# A minibinder at the helix and sheet surface of a CYTH domain

The surface covered by the binder comprised a short helix, neighbouring strands and their flanking loops in a CYTH domain-containing protein from Alphaproteobacteria. A 74-residue minibinder met this mixture of nonpolar and charged groups with its own strands and loops.

Target sequence: MATEIERKFLLVSDEWKAGVIQTYSLKDGLLARFGEGKVRIRHQEDWAFITVKGPRSGISRAEYEYKIPLEDAEELLSLCQMPHIEKIRHIVPYAGLNWAIDIHLGPLAGIEFAEVELAHPEQPITLPPWIGEEVTHDPRYRKATLLKHRAAILRAGS

Starting binder sequence: MEVVYEDERYKISYVKGVDLTEEQVRRAIKRLVEKGLPDGVLVIIFRARQDGELKRFRAVLYRDNSVIITRILR

Predicted starting complex, target first:
């Protein structure tokens, strides 16, 4: 069973910039929803993916991700009815974990998050000094909510 | 590395595998500045010759004039 175990945080400084080891351009489209699950299309550099995510249980959810041809991803993205989410993702290692720093562009411009994937739901982590409030379970920081209430989130992230 | 362009100072951070001249970086900064976007974060993909080969790079410019340059691998 493929499982995503992830925690999400706000940032309190830009000190992470000195530690970047990799950067990706990402474009995501929501293709479909089924209950609390979803199907996502992602264009990441020269690769593309279709991802099926199940409902969350705590910080965990089922995740099945498959590489697809770029031209198929372009067509599938054009079928998405919601605006695409565009972001730059930086990878920053810290204390044995790779942190993903997402800098949003386009519709969510100005919104920044840090995410870290864990091997186990109860894995202890050492927080980098540039990490702020944990928002893993905060519905205000889900993509649908962010698109709806962007102005309030930008004030909090400045 | 710091690069000056139009009287502004830019702080350049290279990710592993990037080794560009000041002139190559200045040309990328020129394109970023001329792009001018309201998002406060500017991104370009550009080509530059490194080690005798034409390679692809990404430059990300932030409001504080910090620039992160990465190598795009194929």
């Amino acid at each position: 069973m493929a499982t995503e175990i992830e925690r999400k945080f706000l940032l309190v400084s830009d000190e992470w910039k000195a530690g970047v080891i990799q950067t990706y351009s990402l474009k995501d489209g929501l293709l479909a929803r089924f209950g609390e699950g979803k199907v996502r299309i992602r264009h990441q550099e020269d690769w593309a993916f279709i991802t099926v995510k199940g409902p969350r249980s705590g910080i965990s959810r089922a995740e099945y991700e498959y590489k697809i041809p770029l031209e198929d991803a372009e067509e599938l993205l054009s079928l998405c009815q919601m605006p695409h989410i565009e972001k730059i993702r930086h990878i920053v290692p810290y204390a044995g974990l790779n942190w993903a720093i997402d800098i949003h562009l386009g519709p969510l411009a100005g919104i920044e998050f840090a995410e870290v994937e864990l091997a186990h739901p109860e894995q202890p982590i050492t927080l980098p000094p540039w990490i702020g409030e944990e928002v893993t379970h905060d519905p205000r920081y889900r993509k649908a909510t962010l698109l709806k209430h962007r102005a309030a989130i930008l004030r909090a992230g400045s | 590395m710091e690069v000056v362009y139009e009287d502004e100072r830019y702080k350049i951070s290279y990710v592993k595998g990037v080794d560009l001249t000041e002139e190559q970086v200045r040309r990328a900064i020129k394109r970023l500045v001329e792009k001018g976007l309201p998002d406060g974060v500017l991104v370009i993909i550009f080509r530059a010759r490194q080690d005798g080969e034409l390679k692809r790079f990404r430059a990300v410019l932030y409001r504080d004039n910090s620039v992160i340059i990465t190598r795009i691998l194929r």

All structures and outcomes described here were computed rather than measured. Each trial applied edits to the parent sequence, meaning the best binder up to that point, which was retained unless a replacement is stated.

## 1. Val41Leu/Arg58Glu

Binder Val41 rested against target Leu105, while binder Arg58 hydrogen-bonded to the target's Ser25 and Thr23 backbone and paired with its Glu45. There was reason to expect weaker binding from these edits. No reliable complex emerged. Repulsion between the new glutamate and target Glu45 was plausible, although the leucine may have contributed.

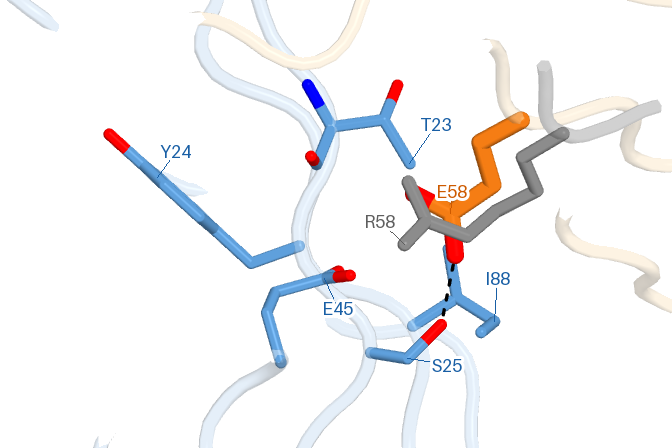
Arg58Glu near target Thr23, Ser25 and Glu45, with the old side chain gray, the new one orange and target residues blue. Dashes in these pictures mark polar contacts in a single prediction; the text goes by what most predictions agree on, which may be fewer bonds.

## 2. Val15Ala/Pro38Lys

In the binder's loops, Val15 touched target Val20 and Ile21, and Pro38 had no steady partner. The predicted effect on target engagement was a large improvement, and the variant became the parent sequence. Ala15 kept only target Ile21, Lys38 made no lasting contact, and binder Ile68 lost target His90. These contacts did not explain the gain, and neither edit was tested alone.

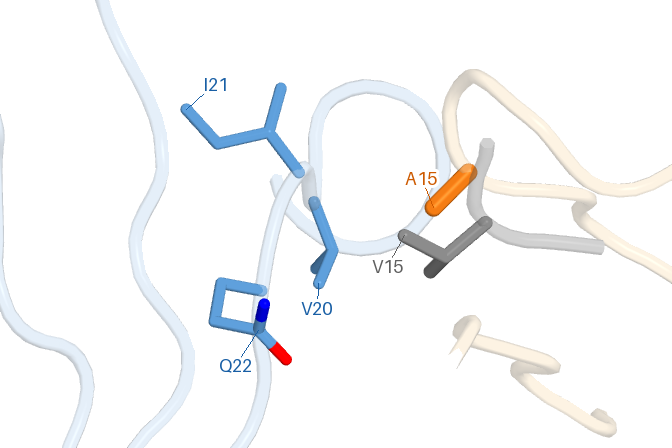
Val15Ala beside target Val20, Ile21 and Gln22.

## 3. Asp64Phe

Binder loop residue Asp64 formed a salt bridge with target Lys17, close to the like charge of target Asp14. Relative to the parent sequence, the edit seemed to strongly disfavor the modelled complex. The binder's placement became uncertain. Losing the salt bridge probably outweighed any relief from repulsion.

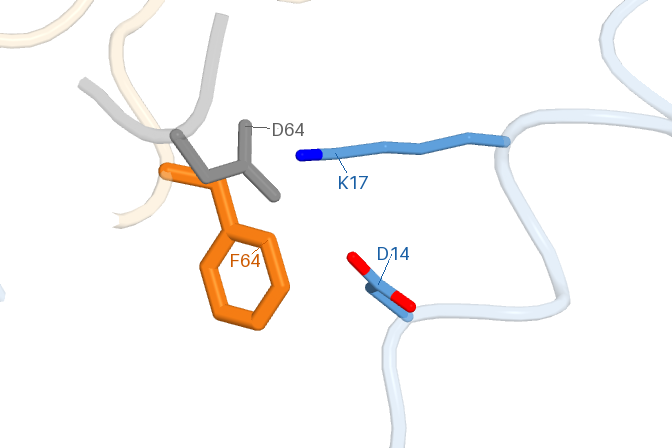
Asp64Phe laid onto the earlier design's pose, near target Asp14 and Lys17.

## 4. Ser66Tyr/Thr70Tyr

On the binder's fifth strand, Ser66 hydrogen-bonded to target Lys17 and Thr70 lay against target Gln22. With both replaced, binding was predicted to be far poorer. No dependable arrangement was found, perhaps because one or both rings crowded sites previously filled by small side chains.

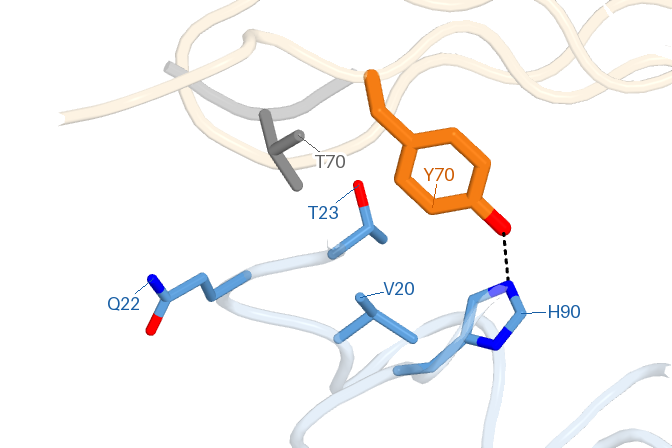
Thr70Tyr near target Val20, Gln22, Thr23 and His90.

## 5. Asp39Asn/Tyr62Leu

Binder Asp39 hydrogen-bonded to the target's Gly106 backbone and touched its Ala109. Binder Tyr62 lay against the target's Lys17 and Ile103 and hydrogen-bonded to its His90. Much weaker binding was expected after these edits, and the docking was unresolved. Leucine lacked the ring and hydroxyl, and asparagine lacked the charge; either loss could have mattered.

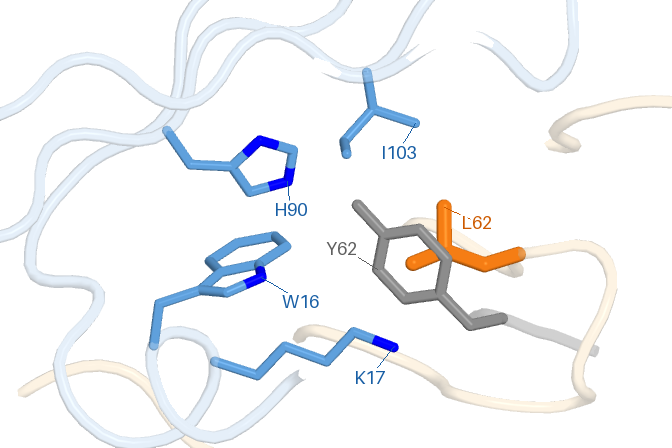
Tyr62Leu among target Trp16, Lys17, His90 and Ile103.

## 6. Val60His

Val60, on the binder's fourth strand, only grazed target Thr23, Ile88 and His90. Computed engagement fell sharply with the edit, leaving no well-defined complex. Light contact did not necessarily mean spare room: a larger, polar ring may have been difficult to bury here.

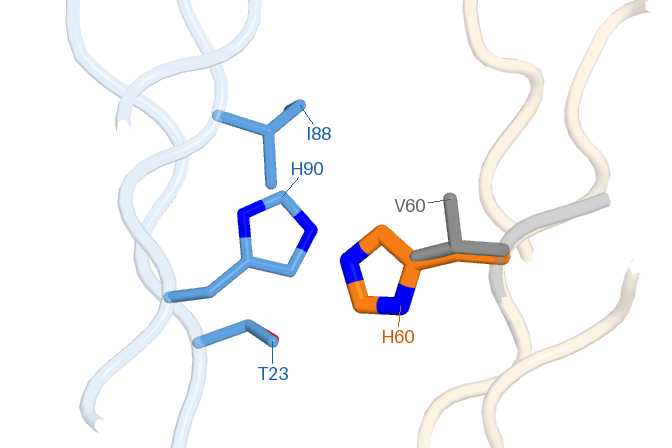
Val60His facing target Thr23, Ile88 and His90.

## 7. Arg58His/Ile68Lys

Binder Arg58 engaged target Thr23 and Glu45, and binder Ile68 nestled against target Trp16, Lys17 and Val20. In the prediction, the pair seemed to greatly disfavor complex formation. The binder could not be placed reliably. Shorter reach at position 58 and a new charge near target Lys17 were both possible causes.

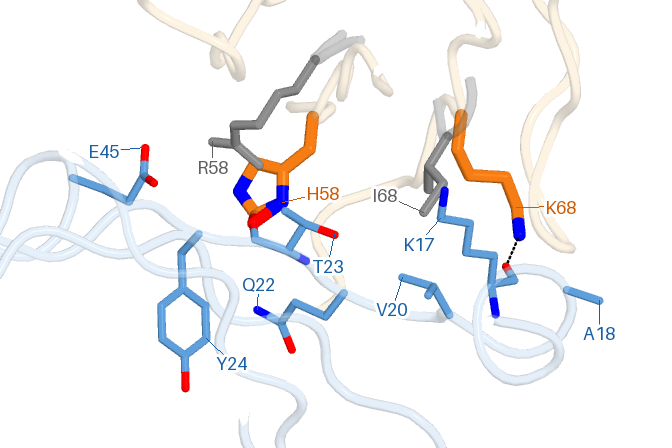
Arg58His/Ile68Lys near target Lys17, Val20, Thr23 and Glu45.

## 8. Val41Ile/Thr70Met

Binder strand residues Val41 and Thr70 touched target Ile88 and Gln22, respectively. With these edits, modelled binding was far poorer, and no trustworthy contacts could be assigned. Both side chains had grown, suggesting crowding at one site or both.

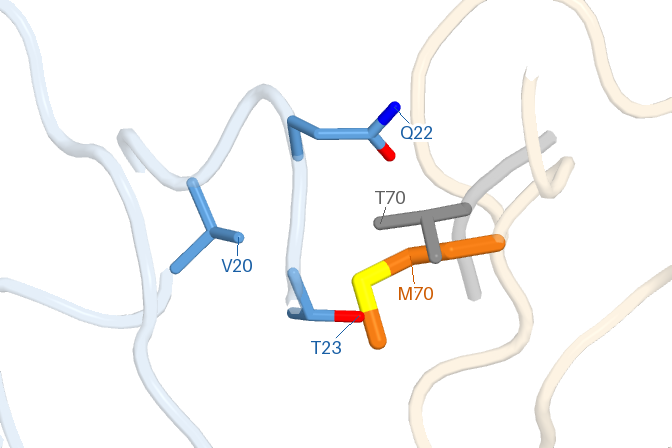
Thr70Met beside target Val20, Gln22 and Thr23.

## 9. Tyr14Leu

Tyr14, on the binder's second strand, had no persistent contact with the target. There was reason to expect stronger binding with leucine, and the edit entered the parent sequence. Leu14 had no steady partner either, so the contacts left the benefit unexplained.

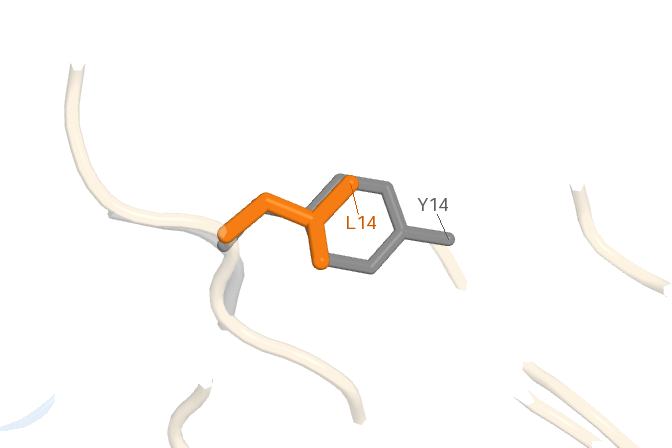
Tyr14Leu, with no target residue close enough to be drawn.

## 10. Ser13Phe

Ser13, on the same binder strand, brushed Lys17 and Ala18 of the target helix. The predicted effect was reduced engagement. Phe13 settled against both residues, but binder Val60 lost its packing with target His90, suggesting that a local gain had carried a cost elsewhere.

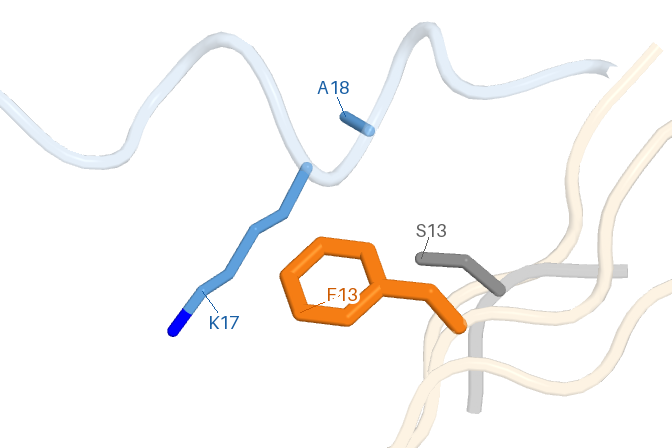
Ser13Phe beside target Lys17 and Ala18.

## 11. Arg58Gln/Asp64Glu

Binder Arg58 hydrogen-bonded to the target's Gln22 and Thr23 backbone and paired with its Glu45; binder Asp64 paired with target Lys17. Relative to the parent sequence, the edits were predicted to strongly disfavor association. The binder shifted. Gln58 still touched target Thr23 but offered target Glu45 only a hydrogen bond, while binder Glu64 and Ser66 both lost target Lys17. Charge and side-chain length may both have mattered.

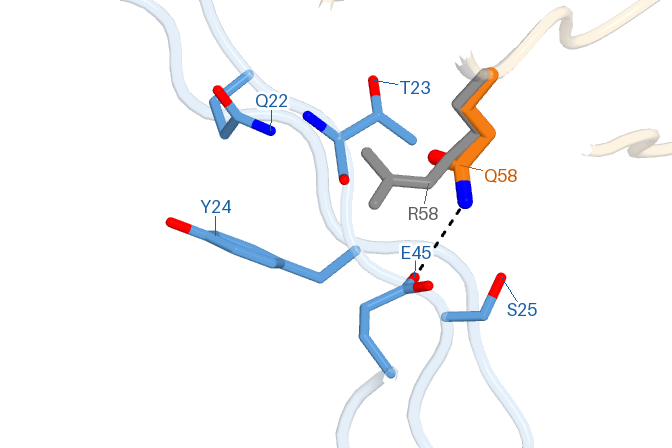
Arg58Gln near target Gln22, Thr23 and Glu45.

## 12. Asp39Asn

Binder Asp39 met a target loop at Ala109 and the backbone of Gly106. With asparagine in its place, binding was expected to be far poorer. Asn39 held neither contact, and binder Val60 lost target His90. The carboxylate was probably a better partner for the backbone than a neutral amide of similar size.

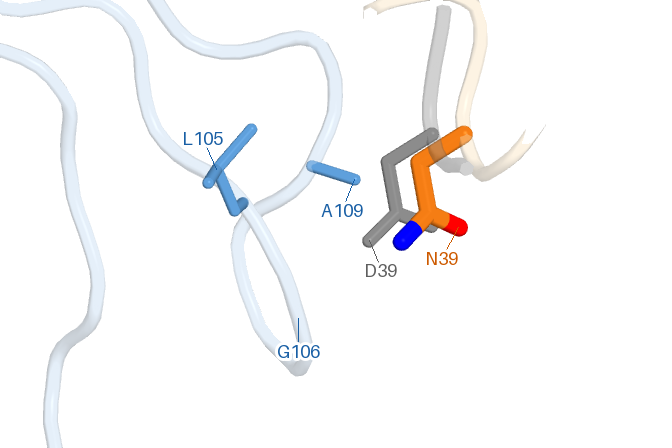
Asp39Asn beside target Leu105, Gly106 and Ala109.

## 13. Asp64Tyr

Binder Asp64 remained paired with target Lys17, near target Asp14. There was reason to expect much weaker binding with tyrosine. As with phenylalanine, no convincing complex resulted, suggesting that a hydroxyl on a bulky ring could not replace a compact charged group.

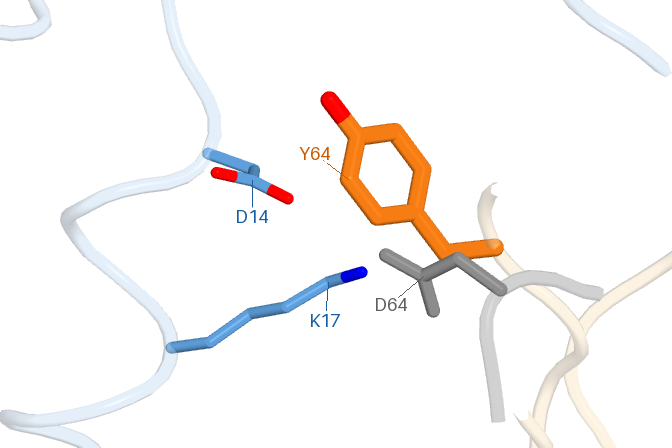
Asp64Tyr laid onto the earlier design's pose, near target Asp14 and Lys17.

## 14. Tyr62Phe

Tyr62, on the binder's fourth strand, lay against target Lys17 and Ile103 and hydrogen-bonded to target His90. The edit greatly reduced predicted engagement. Phe62 kept the packing and added target Trp16, but the hydrogen bond vanished, the binder shifted, and its Val60 lost target His90. Because only the hydroxyl had been removed, that group probably helped set the binder's position.

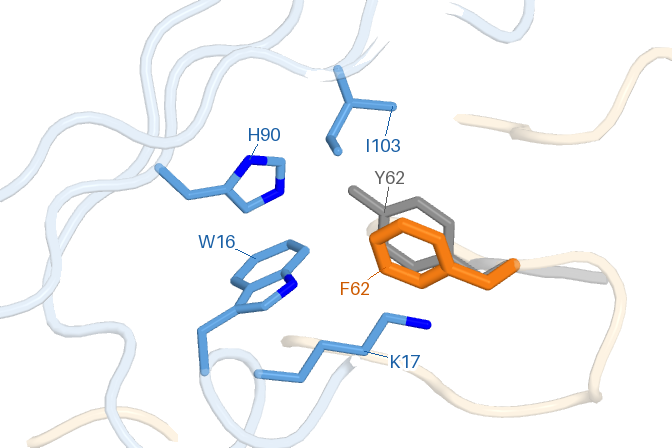
Tyr62Phe among target Trp16, Lys17, His90 and Ile103.

## 15. Ile68Ala

Ile68, on the binder's fifth strand, contacted target Trp16, Lys17 and Val20. Alanine seemed to strongly disfavor the computed complex, and no clear binding mode remained. A methyl group was presumably too small to cover this largely nonpolar patch.

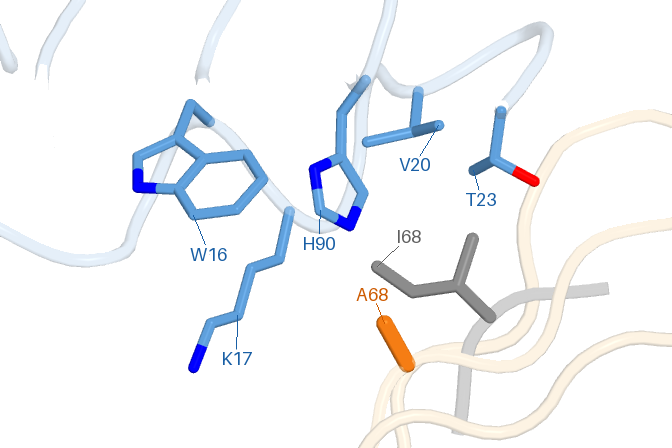
Ile68Ala facing target Trp16, Lys17, Val20 and His90.

## 16. Ser13Phe/Leu32Met

Binder Ser13 lightly touched target Lys17 and Ala18, whereas Leu32, in the binder's helix, had no stable target contact. With both edits, binding was predicted to be better, and the variant became the parent sequence. Phe13 again lay against the target helix, this time without binder Val60 losing target His90. Comparison with trial 10 showed that Met32 helped when Phe13 was present. It made no steady target contact, so it may have adjusted the binder's internal packing.

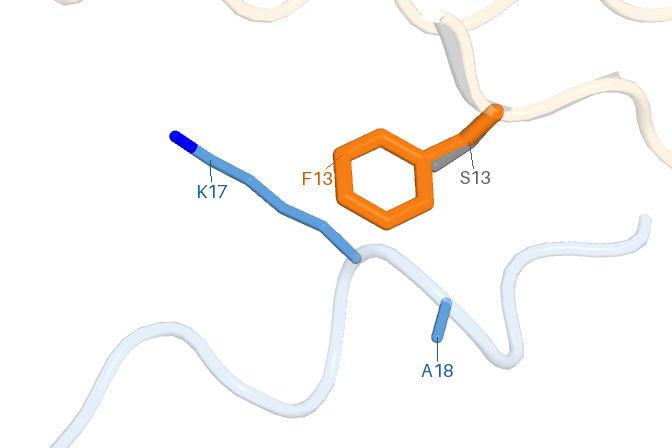
Ser13Phe near target Lys17 and Ala18.

## 17. Ala15Phe/Ile68Thr

Binder Ala15 touched target Ile21, and binder Ile68 contacted target Trp16, Lys17, Val20 and His90. Much weaker binding was expected from the pair, and the geometry of the complex was uncertain. Threonine may have underfilled the patch, as proposed for alanine, though the bulk of Phe15 could also have interfered.

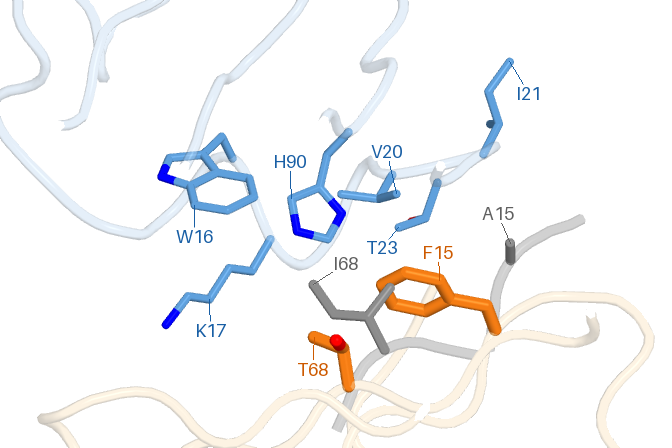
Ala15Phe/Ile68Thr near target Trp16, Lys17, Val20, Ile21 and His90.

## 18. Phe13Arg/Arg58Lys

Binder Phe13 covered target Lys17 and Ala18, while binder Arg58 linked target Gln22, Thr23 and Glu45. The computed effect was a large reduction in engagement. Arg13 hydrogen-bonded to the target backbone at Lys17, Ala18 and Val20, but Lys58 kept only the salt bridge to target Glu45.

Elsewhere, binder Asp39 and Tyr62 gained packing, while binder Ala15, Arg56 and Val60 lost target Ile21, Asp46 and His90, respectively. Lysine apparently could not reproduce arginine's hydrogen bonding, although either edit might have caused the decline.

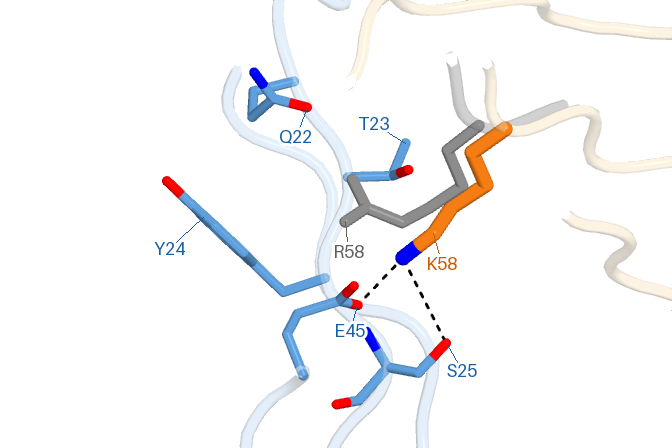
Arg58Lys near target Gln22, Thr23 and Glu45.

## 19. Phe13Met

The ring of binder Phe13 rested on target Lys17 and Ala18. With methionine there, binding was predicted to be poorer. Met13 kept only target Lys17. Binder Arg58 and Thr70 gained hydrogen bonds to target Thr23, but binder Val41 and Val60 lost target Ile88 and His90, respectively. The flexible chain may have supported the overall fit less well in this background.

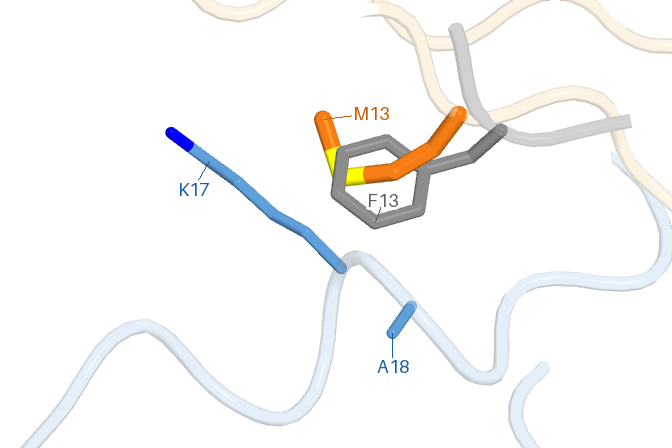
Phe13Met beside target Lys17 and Ala18.

## What the predictions favored

The best design came from trial 16. It carried Ser13Phe/Tyr14Leu/Val15Ala/Leu32Met/Pro38Lys, had a confidently modelled interface, and was predicted to bind far better than the start.

Final binder sequence: MEVVYEDERYKIFLAKGVDLTEEQVRRAIKRMVEKGLKDGVLVIIFRARQDGELKRFRAVLYRDNSVIITRILR

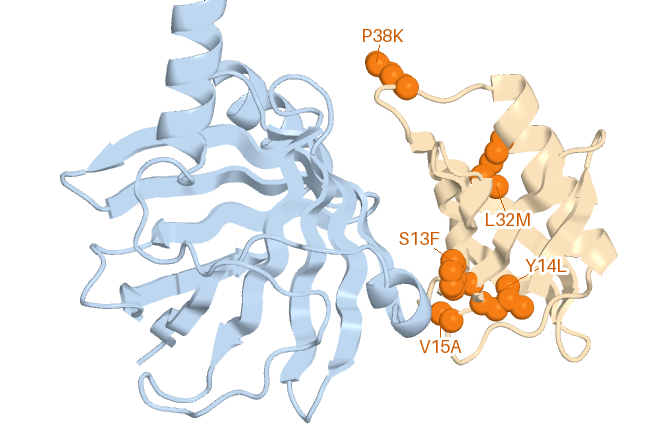
The final complex, with the target pale blue, the binder pale orange and side chains that differ from the start as orange spheres.

The retained edits all lay outside the binder's fourth and fifth strands, which carried much of the interface. Leu14, Met32 and Lys38 made no steady target contact, and Phe13 was preferred to serine only alongside Met32.

Single edits gave the clearest guidance. The predictions favored a compact nonpolar valine at binder position 60, against target Ile88 and His90, and a substantial aliphatic isoleucine at 68, against target Trp16, Lys17 and Val20. At binder position 62 they favored tyrosine, whose hydroxyl reached target His90. In the binder's loops, they favored aspartate at 39 for the target's Gly106 backbone and at 64 for its Lys17.

Paired edits suggested, less securely, keeping binder Arg58 to combine charge with hydrogen bonding at target Gln22, Thr23 and Glu45, and keeping small side chains at binder positions 15, 41, 66 and 70. The changes to avoid, by these predictions, were added bulk at those sites or at 60, loss of nonpolar volume at 68, and removal of a well-placed hydroxyl or carboxylate, even through an apparently conservative edit.